# Redesigning a minibinder for a Geothrix Spy/CpxP chaperone

The target is a Spy/CpxP family protein refolding chaperone from Geothrix.

Target sequence: MKPLLWSTVVLALAALPLAAQPETSRGQRPGRIAQALNLSDAQRTSIRSIREKHRPDLLLKRDAARQAQVSLRAALRNAATPEAQLRALYDTASAARFGMMLARRAVRQEVQAVLTPEQREKAAELRGMARERMRERAG

Starting binder: MEEEIQFLLDSLEINADSFDKEELLAAENKKEFLIRAAENVKDAYDSGEIEEDMYKAFMKYIKKLYKKLS

Computed backbone of the complex, before any changes:
Amino acid sequence: MKPLLWSTVVLALAALPLAAQPETSRGQRPGRIAQALNLSDAQRTSIRSIREKHRPDLLLKRDAARQAQVSLRAALRNAATPEAQLRALYDTASAARFGMMLARRAVRQEVQAVLTPEQREKAAELRGMARERMRERAG
Amino acid sequence: MEEEIQFLLDSLEINADSFDKEELLAAENKKEFLIRAAENVKDAYDSGEIEEDMYKAFMKYIKKLYKKLS
């Protein structure tokens, strides 16, 4: 059984430097978005704090949703499972997914509020470019 | 395959504010990584972080990569 809460936090906002801090860690790089948006030190700290604050709750809700879905699918594959049990498992899975959706929405809203209008516009531009590249790769 | 995995990580990071890169990097193998990526894409779509056309493109690309590993 894989650990559900195992994570090594990579702070997504470790600077690429306008501040010229070399990082030599193999396989770990600062988030490319933070670099492209030219986030201030204060913004980087705020976004890291938001993500760190929400991360335990997000992990618990994601794991609950995943486990509930596994349980539901296993019960559906078992011909002997009573319909009442299937209903209960479905309701548990649905509630867990909704909790996860709301938790992700809250993170998005808090992160976006840290950005300036210009940075939000630049982020939207970068997302558009990334979407086009993904479409090309997907063929 | 490593370039494609890095591209997928970068794309998730730009498109999903609550993306947990460490969770994906903890995958034991490339197939597990792609399963976790697909789950993250679905969660991002369900939470409104990405739109339907981007969801479809991600999923198509992930399936393409998964087939190459079989």
């Amino acid at each position: 059984m894989k650990p559900l809460l195992w994570s090594t936090v990579v702070l997504a906002l470790a600077a690429l430097p306008l501040a010229a801090q070399p990082e030599t860690s193999r396989g770990q790089r600062p988030g490319r978005i933070a670099q492209a948006l030219n986030l201030s030190d204060a913004q980087r700290t705020s976004i890291r704090s938001i993500r760190e604050k929400h991360r335990p709750d997000l992990l618990l809700k994601r794991d609950a949703a995943r486990q509930a879905q596994v349980s539901l699918r296993a019960a559906l594959r078992n011909a002997a499972t009573p319909e009442a049990q299937l209903r209960a498992l479905y309701d548990t899975a649905s509630a867990a997914r909704f909790g996860m959706m709301l938790a992700r929405r809250a993170v998005r809203q808090e992160v976006q509020a840290v950005l300036t209008p210009e940075q939000r516009e630049k982020a939207a531009e970068l997302r558009g470019m990334a979407r086009e590249r993904m479409r090309e790769r997907a063929g | 395959m490593e370039e494609e995995i890095q591209f997928l990580l970068d794309s998730l990071e730009i498109n999903a504010d609550s993306f947990d890169k460490e969770e994906l990097l903890a995958a034991e193998n490339k197939k597990e990584f792609l399963i976790r990526a697909a789950e993250n894409v679905k969660d991002a779509y369900d939470s409104g972080e990405i739109e339907e056309d981007m969801y479809k493109a991600f999923m198509k690309y992930i399936k393409k990569l998964y087939k190459k590993l079989s």

Every structure and outcome here is a computer prediction, not a laboratory measurement.

## Trial 1: glutamate 39 to aspartate, lysine 42 to phenylalanine

In the starting binder, our first baseline, Glu39 forms a salt bridge with target Arg66, while Lys42 has no lasting contact. Predicted affinity for the variant drops sharply. The model cannot place it reliably on the target, so there are no contacts to show which replacement is responsible.

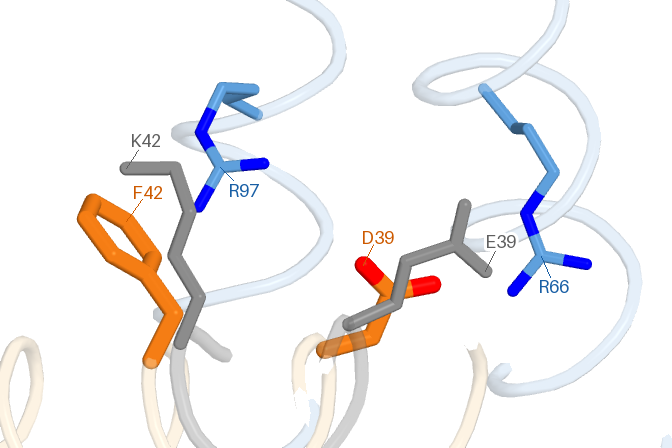
Glutamate 39 to aspartate and lysine 42 to phenylalanine on the earlier pose, with old side chains gray, new ones orange, and target Arg66 and Arg97 blue. These views use one predicted model apiece and draw its polar contacts as dashes; a bond that most other predictions lack is treated as absent in the text.

## Trial 2: aspartate 17 to glutamate, glutamate 22 to arginine

The binder's loop residue Asp17 makes a backbone hydrogen bond to target Arg51 and rests against Arg108. Glu22, in helix 2, has no regular partner. By the model's reckoning, the variant is a much weaker binder. It docks differently, with Glu17 disengaged and Arg22 against target Arg29, where the two positive charges may repel.

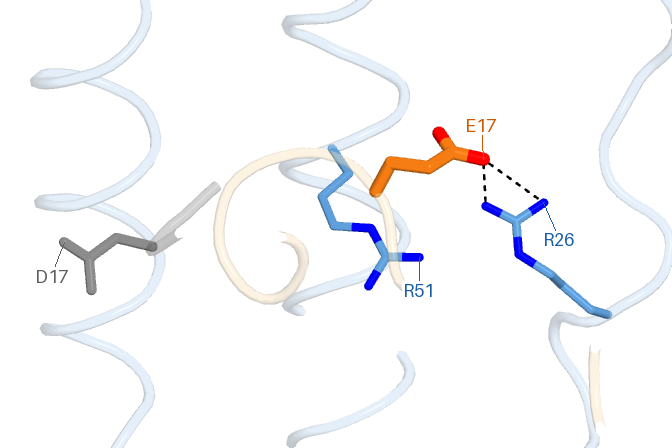
Aspartate 17 to glutamate, with the old binder overlaid on the new pose, beside target Arg26 and Arg51.

## Trial 3: leucine 9 to isoleucine, asparagine 15 to glutamine

In the binder's first helix, Leu9 makes no consistent contact, and Asn15 only grazes target Arg127, Ala130 and Arg131. Relative to the baseline, the variant is predicted to bind better, and both replacements carry forward. Gln15 settles against target Ala130 and Arg131, while Ile9 stays uninvolved. Glutamine's extra methylene may supply useful reach, though its effect is not isolated.

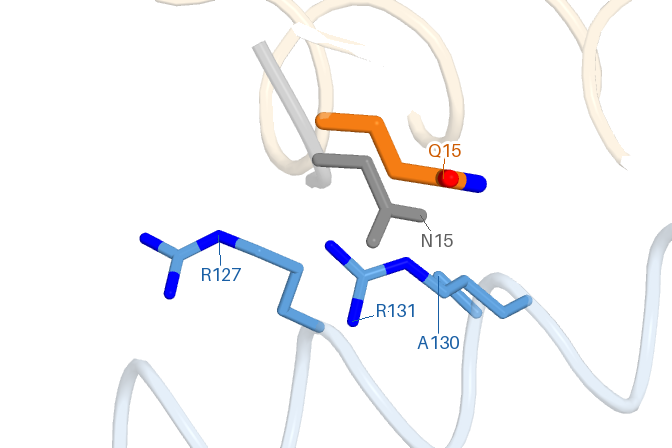
Asparagine 15 to glutamine, with target Arg127, Ala130 and Arg131.

## Trial 4: glutamate 23 to tyrosine, lysine 31 to phenylalanine

Binder Glu23, in helix 2, pairs its charge with target Arg62; Lys31, in helix 3, has no stable contact. The variant's modelled grip neither tightens nor loosens appreciably, so the baseline stays. Tyr23 lies against Arg62, and Phe31 finds no partner. An aromatic ring can pack well against arginine, perhaps offsetting the lost salt bridge.

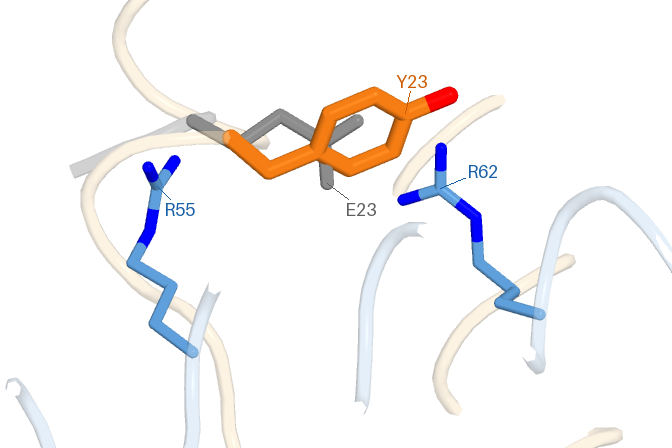
Glutamate 23 to tyrosine, with target Arg55 and Arg62.

## Trial 5: glutamate 3 to glutamine, phenylalanine 33 to tyrosine

Near the binder's N-terminus, Glu3 forms a salt bridge with target Arg137. Phe33, in helix 3, does not engage the target. Predicted affinity goes down. Neither new residue holds a contact. Losing the charge pair is a plausible cause, but tyrosine's hydroxyl could also disturb the binder's own packing.

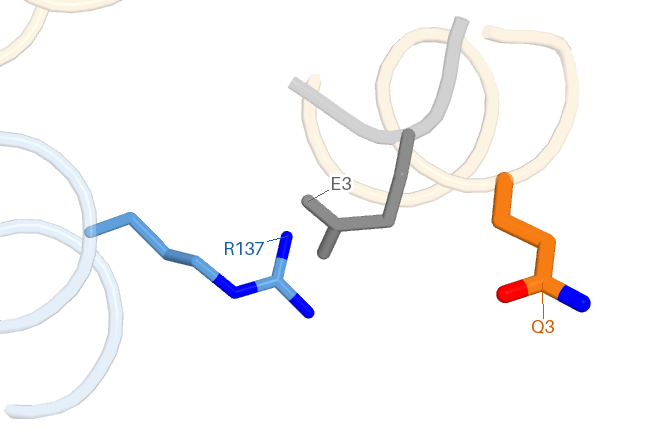
Glutamate 3 to glutamine, with target Arg137.

## Trial 6: glutamate 39 to aspartate, leucine 69 to isoleucine

Binder Glu39 bridges from helix 3 to target Arg66, while Leu69, in helix 4, has no regular partner. The model rates the variant about as good a binder as the baseline, which stays. The shorter Asp39 still touches Arg66 but loses the salt bridge. That bridge seems dispensable, which casts suspicion on the Lys42 replacement in trial 1.

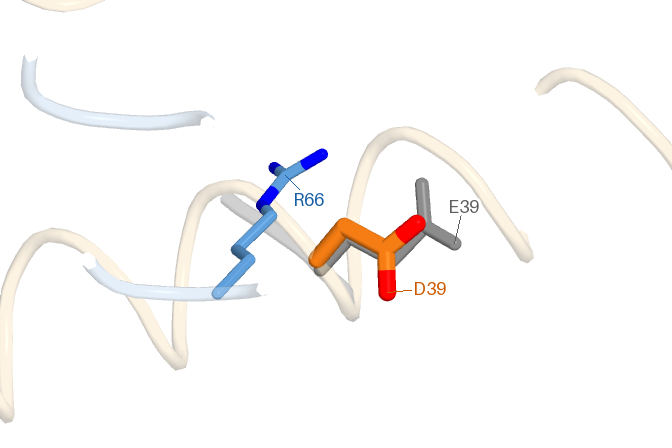
Glutamate 39 to aspartate, with target Arg66.

## Trial 7: glutamate 23 to glutamine, phenylalanine 33 to tryptophan

Binder Glu23 pairs with target Arg62, and Phe33 makes no lasting contact. Compared with the baseline, the variant is expected to bind worse. Gln23 only brushes target Arg55 and Arg62, and Trp33 gains nothing. Glutamine offers neither glutamate's charge nor tyrosine's broad face, which may matter, although enlarging residue 33 also accompanies the decline in trial 5.

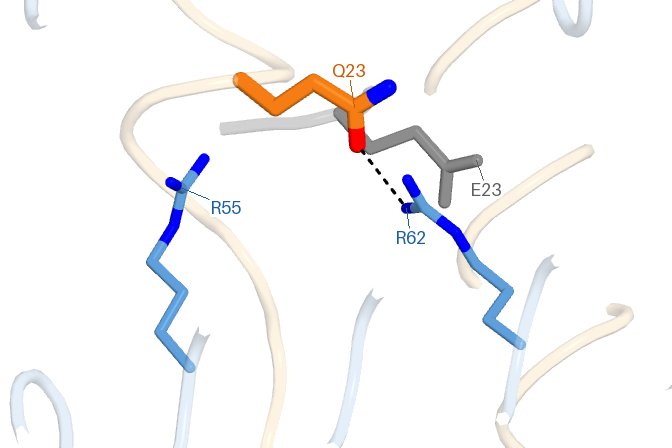
Glutamate 23 to glutamine, with target Arg55 and Arg62.

## Trial 8: glutamate 4 to aspartate, leucine 8 to asparagine

In the binder's first helix, Glu4 lightly touches target Arg137, and Leu8 skims target Met134. The predicted grip loosens greatly, and no reliable docking emerges. Such faint contacts hardly explain the loss. Both new residues favor helices less than the old ones, so the helix itself may suffer.

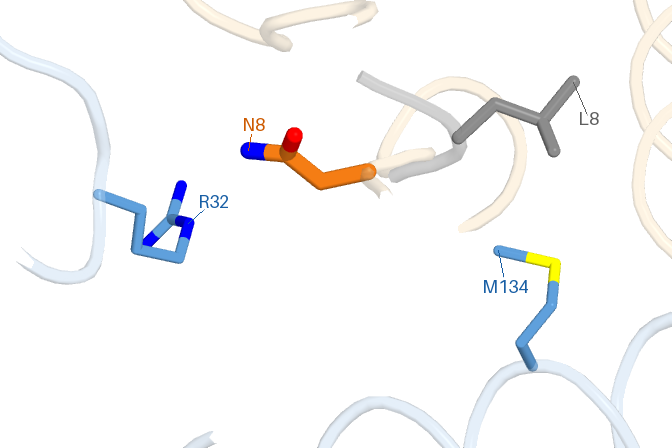
Leucine 8 to asparagine, with target Arg32 and Met134.

## Trial 9: aspartate 17 to leucine, phenylalanine 58 to arginine

In this baseline, binder Asp17 has a salt bridge to target Arg108 as well as its backbone bond to Arg51. Phe58, in helix 4, leans on target Met134. Predicted affinity falls steeply, leaving the binder's placement uncertain. Either removing an acid beside arginines or putting a charge into a hydrophobic contact could be to blame.

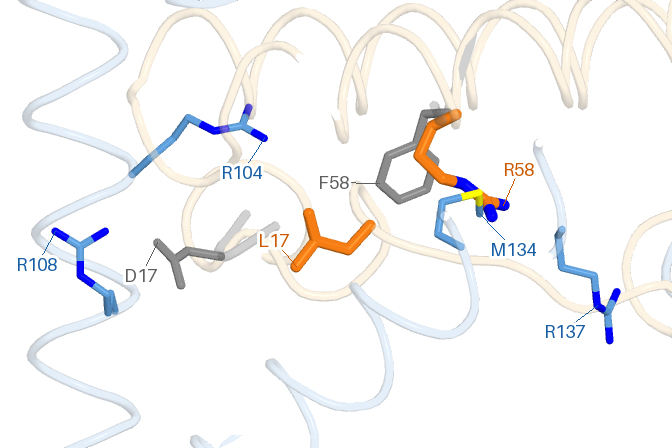
Aspartate 17 to leucine and phenylalanine 58 to arginine on the earlier pose, with target Arg104, Arg108, Met134 and Arg137.

## Trial 10: lysine 30 to aspartate, tyrosine 61 to phenylalanine

Binder Lys30, in helix 3, has no stable partner. Tyr61, in helix 4, sits against target Met134, Arg137 and Ala138 and hydrogen bonds to Arg137. By the model's reckoning, binding is about as good as before, so the baseline stands. Phe61 keeps the packing without the bond, and Asp30 gains a salt bridge to target Arg26. The ring seems more important than the hydroxyl, unless the new bridge masks a loss.

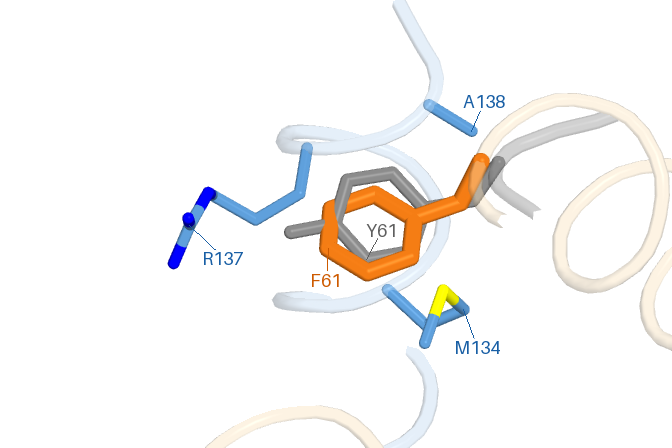
Tyrosine 61 to phenylalanine, with target Met134, Arg137 and Ala138.

## Trial 11: lysine 30 to valine, glutamate 32 to methionine

Neither Lys30 nor Glu32, early in the binder's third helix, consistently touches the target. Relative to the baseline, the variant is predicted to bind far worse. It has no dependable pose, and the contacts offer no explanation. Trading two charges for hydrophobic groups might unsettle the binder's fold.

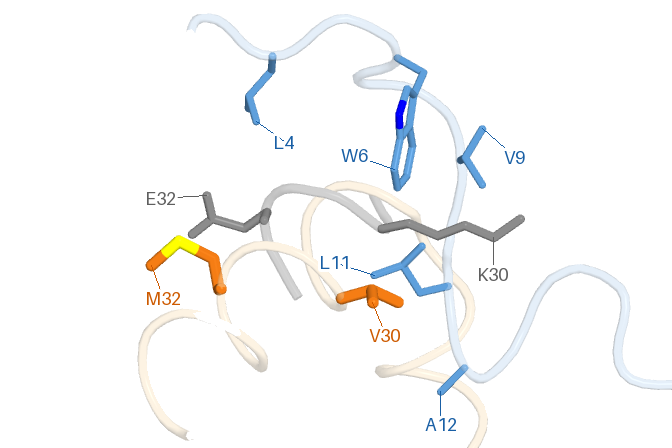
Lysine 30 to valine and glutamate 32 to methionine on the earlier pose, with target Trp6, Val9 and Leu11.

## Trial 12: glutamate 22 to arginine, lysine 42 to alanine

Binder Glu22 grazes target Arg55, while Lys42 sits near the similarly charged target Arg73. The computed grip loosens dramatically, with no convincing placement. Removing an apparent repulsion is evidently not enough. Both positions also figure in earlier steep losses, so either replacement could be responsible.

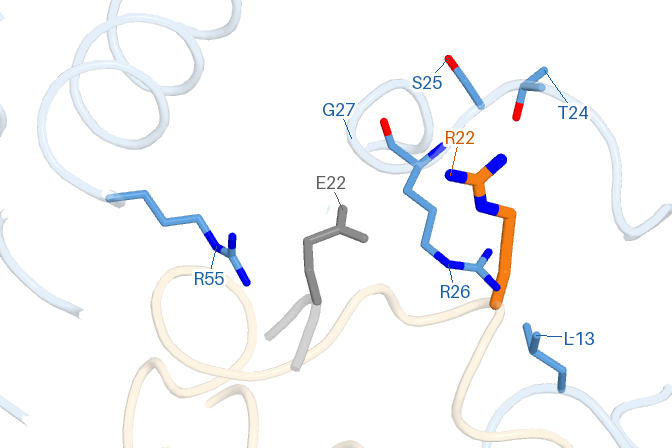
Glutamate 22 to arginine on the earlier pose, with target residues including Leu13, Arg26 and Arg55.

## Trial 13: isoleucine 9 to glutamate, glutamate 22 to phenylalanine

Binder Ile9 has no regular contact, and Glu22 just reaches target Arg55. Predicted affinity goes far down. Glu9 gains a salt bridge with target Arg29, but Phe22 finds no partner. As the pose shifts, binder Asp17 loses its bond to target Arg51, and Ser18 its packing against target Leu58 and Arg104. Dislodging this loop may cost more than the bridge provides.

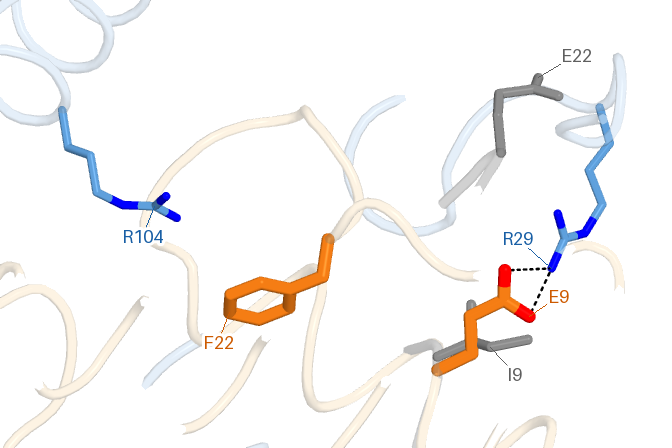
Isoleucine 9 to glutamate and glutamate 22 to phenylalanine, with the old binder on the new pose, beside target Arg29 and Arg104.

## Trial 14: asparagine 29 to arginine, lysine 30 to methionine

Binder Asn29 and Lys30 sit where a loop enters helix 3, neither with a lasting target contact. The model judges the variant a much weaker binder and cannot settle on a pose. The contacts do not say why. Asparagine often caps the start of a helix, so the damage may be structural.

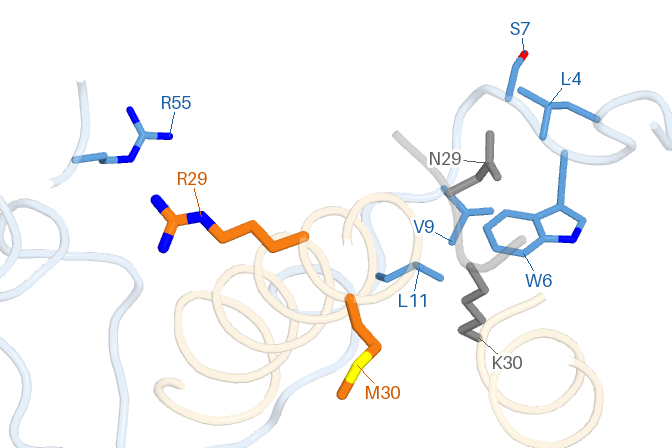
Asparagine 29 to arginine and lysine 30 to methionine on the earlier pose, with target Trp6, Val9 and Arg55.

## Trial 15: alanine 44 to leucine, aspartate 46 to phenylalanine

Late in the binder's third helix, Ala44 brushes target Arg104, and Asp46 rests against target Arg97. Relative to the baseline, the variant is expected to bind better, and both replacements carry forward. Phe46 keeps the Arg97 packing and adds a backbone hydrogen bond to it, while Leu44 still only skims Arg104. The shifted pose also brings binder Asp17 against target Val111 and Ser18 against target Val107, so the gain may partly reflect better seating.

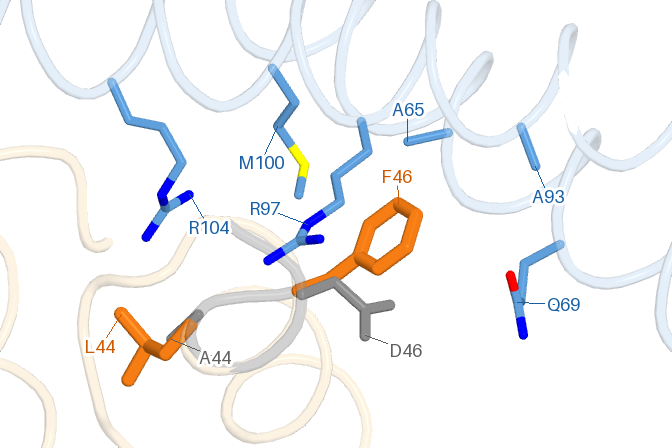
Alanine 44 to leucine and aspartate 46 to phenylalanine, with target residues including Arg97, Met100 and Arg104.

## Trial 16: isoleucine 14 to leucine, phenylalanine 46 to aspartate

Binder Ile14, in helix 1, touches target Ile33, Leu126 and Arg127, with a backbone hydrogen bond to the last. Phe46 lies against target Arg97. The predicted grip tightens, and this variant becomes the baseline.

Leu14 retains the Ile33 and Leu126 packing and the backbone bond, while the restored Asp46 scarcely reaches target Arg97 and Met101. Binder Leu44 now presses against target Arg104, and Ser47 hydrogen bonds to it. Leucine's different branching may let the binder sit better, though the two replacements are not separated. Phe46 appears unnecessary here.

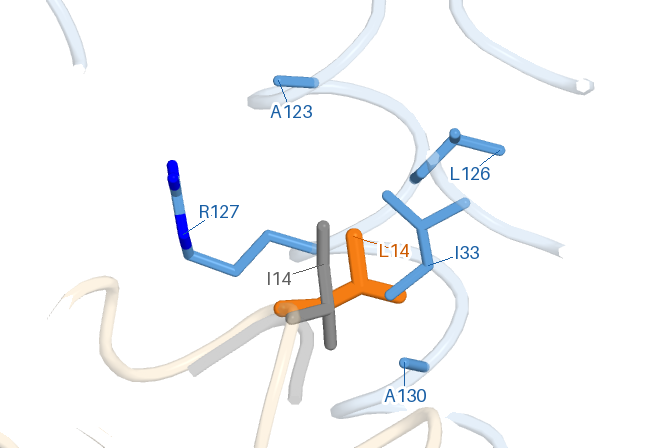
Isoleucine 14 to leucine, with target Ile33, Ala123, Leu126, Arg127 and Ala130.

## Trial 17: serine 47 to phenylalanine, lysine 60 to asparagine

Besides bonding to target Arg104, binder Ser47 touches target Met100 and Met101. Lys60, in helix 4, hydrogen bonds to the target backbone at Ala138 and Gly139. Predicted affinity stays about the same, and the baseline is kept. Phe47 spreads across target Ala65, Arg97, Met100, Met101 and Arg104, while Asn60 only grazes Ala138. Broader packing may balance the lost hydrogen bonds.

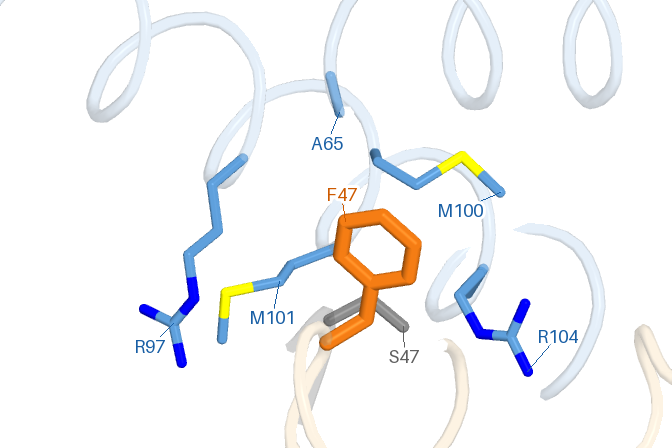
Serine 47 to phenylalanine, with target Ala65, Arg97, Met100, Met101 and Arg104.

## Trial 18: leucine 14 to tyrosine, methionine 54 to phenylalanine

Binder Leu14 nestles against target Ile33 and Leu126, and Met54, in helix 4, against target Arg131 and Met134. By the model's reckoning, the variant is a weaker binder. Phe54 keeps the same partners. Tyr14 adds target Arg32 and Ala130 but loses its backbone bond to Arg127, and binder Glu49 loses a salt bridge to target Arg108. The bulkier rings may nudge the binder out of position.

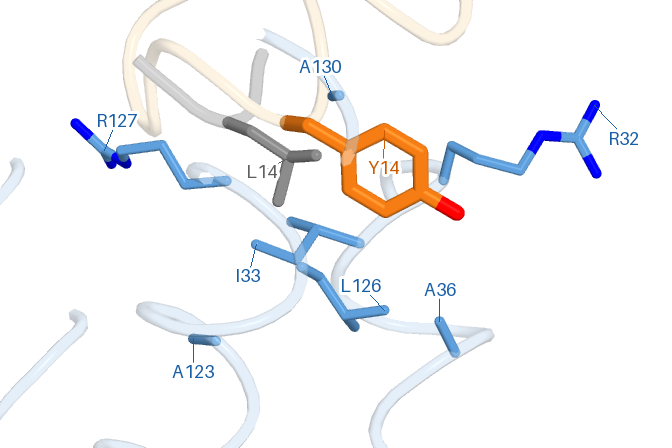
Leucine 14 to tyrosine, with target residues including Arg32, Ile33, Leu126 and Ala130.

## The final design and what this target wants

The best design comes from trial 16 and is predicted to bind far better than the start. It carries leucine 9 to isoleucine, isoleucine 14 to leucine, asparagine 15 to glutamine and alanine 44 to leucine.

Final binder: MEEEIQFLIDSLELQADSFDKEELLAAENKKEFLIRAAENVKDLYDSGEIEEDMYKAFMKYIKKLYKKLS

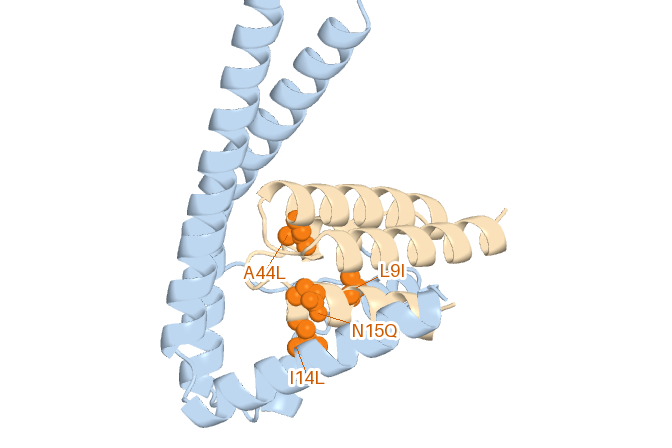
The final complex, with the target pale blue, the binder pale orange and side chains that differ from the start as orange spheres.

The predictions favor a binder that meets this arginine-rich surface with acids. Binder Glu3, Asp10, Asp20, Asp43, Glu49 and Glu51 pair with target Arg137, Arg32, Arg55, Arg66, Arg108 and Arg131, respectively. The binder's Gln15, Asp17, Ser18 and Ser47 add hydrogen bonds, and position 23 accepts glutamate or tyrosine.

They also favor well-fitted hydrophobic packing: binder Leu14 against target Ile33 and Leu126, binder Leu44 against target Arg104, and binder Phe7, Met54, Phe58 and an aromatic residue at 61 around target Met134.

Because replacements come in pairs, the cautions are tentative. The predictions argue for keeping the binder's Asp17, Glu22 and Lys42, and against a charge at 58, larger rings at 33 or added bulk at both 14 and 54. Even binder residues with little target contact, such as Leu8, Asn29 and Glu32, deserve care, since they may support the shape that presents the interface.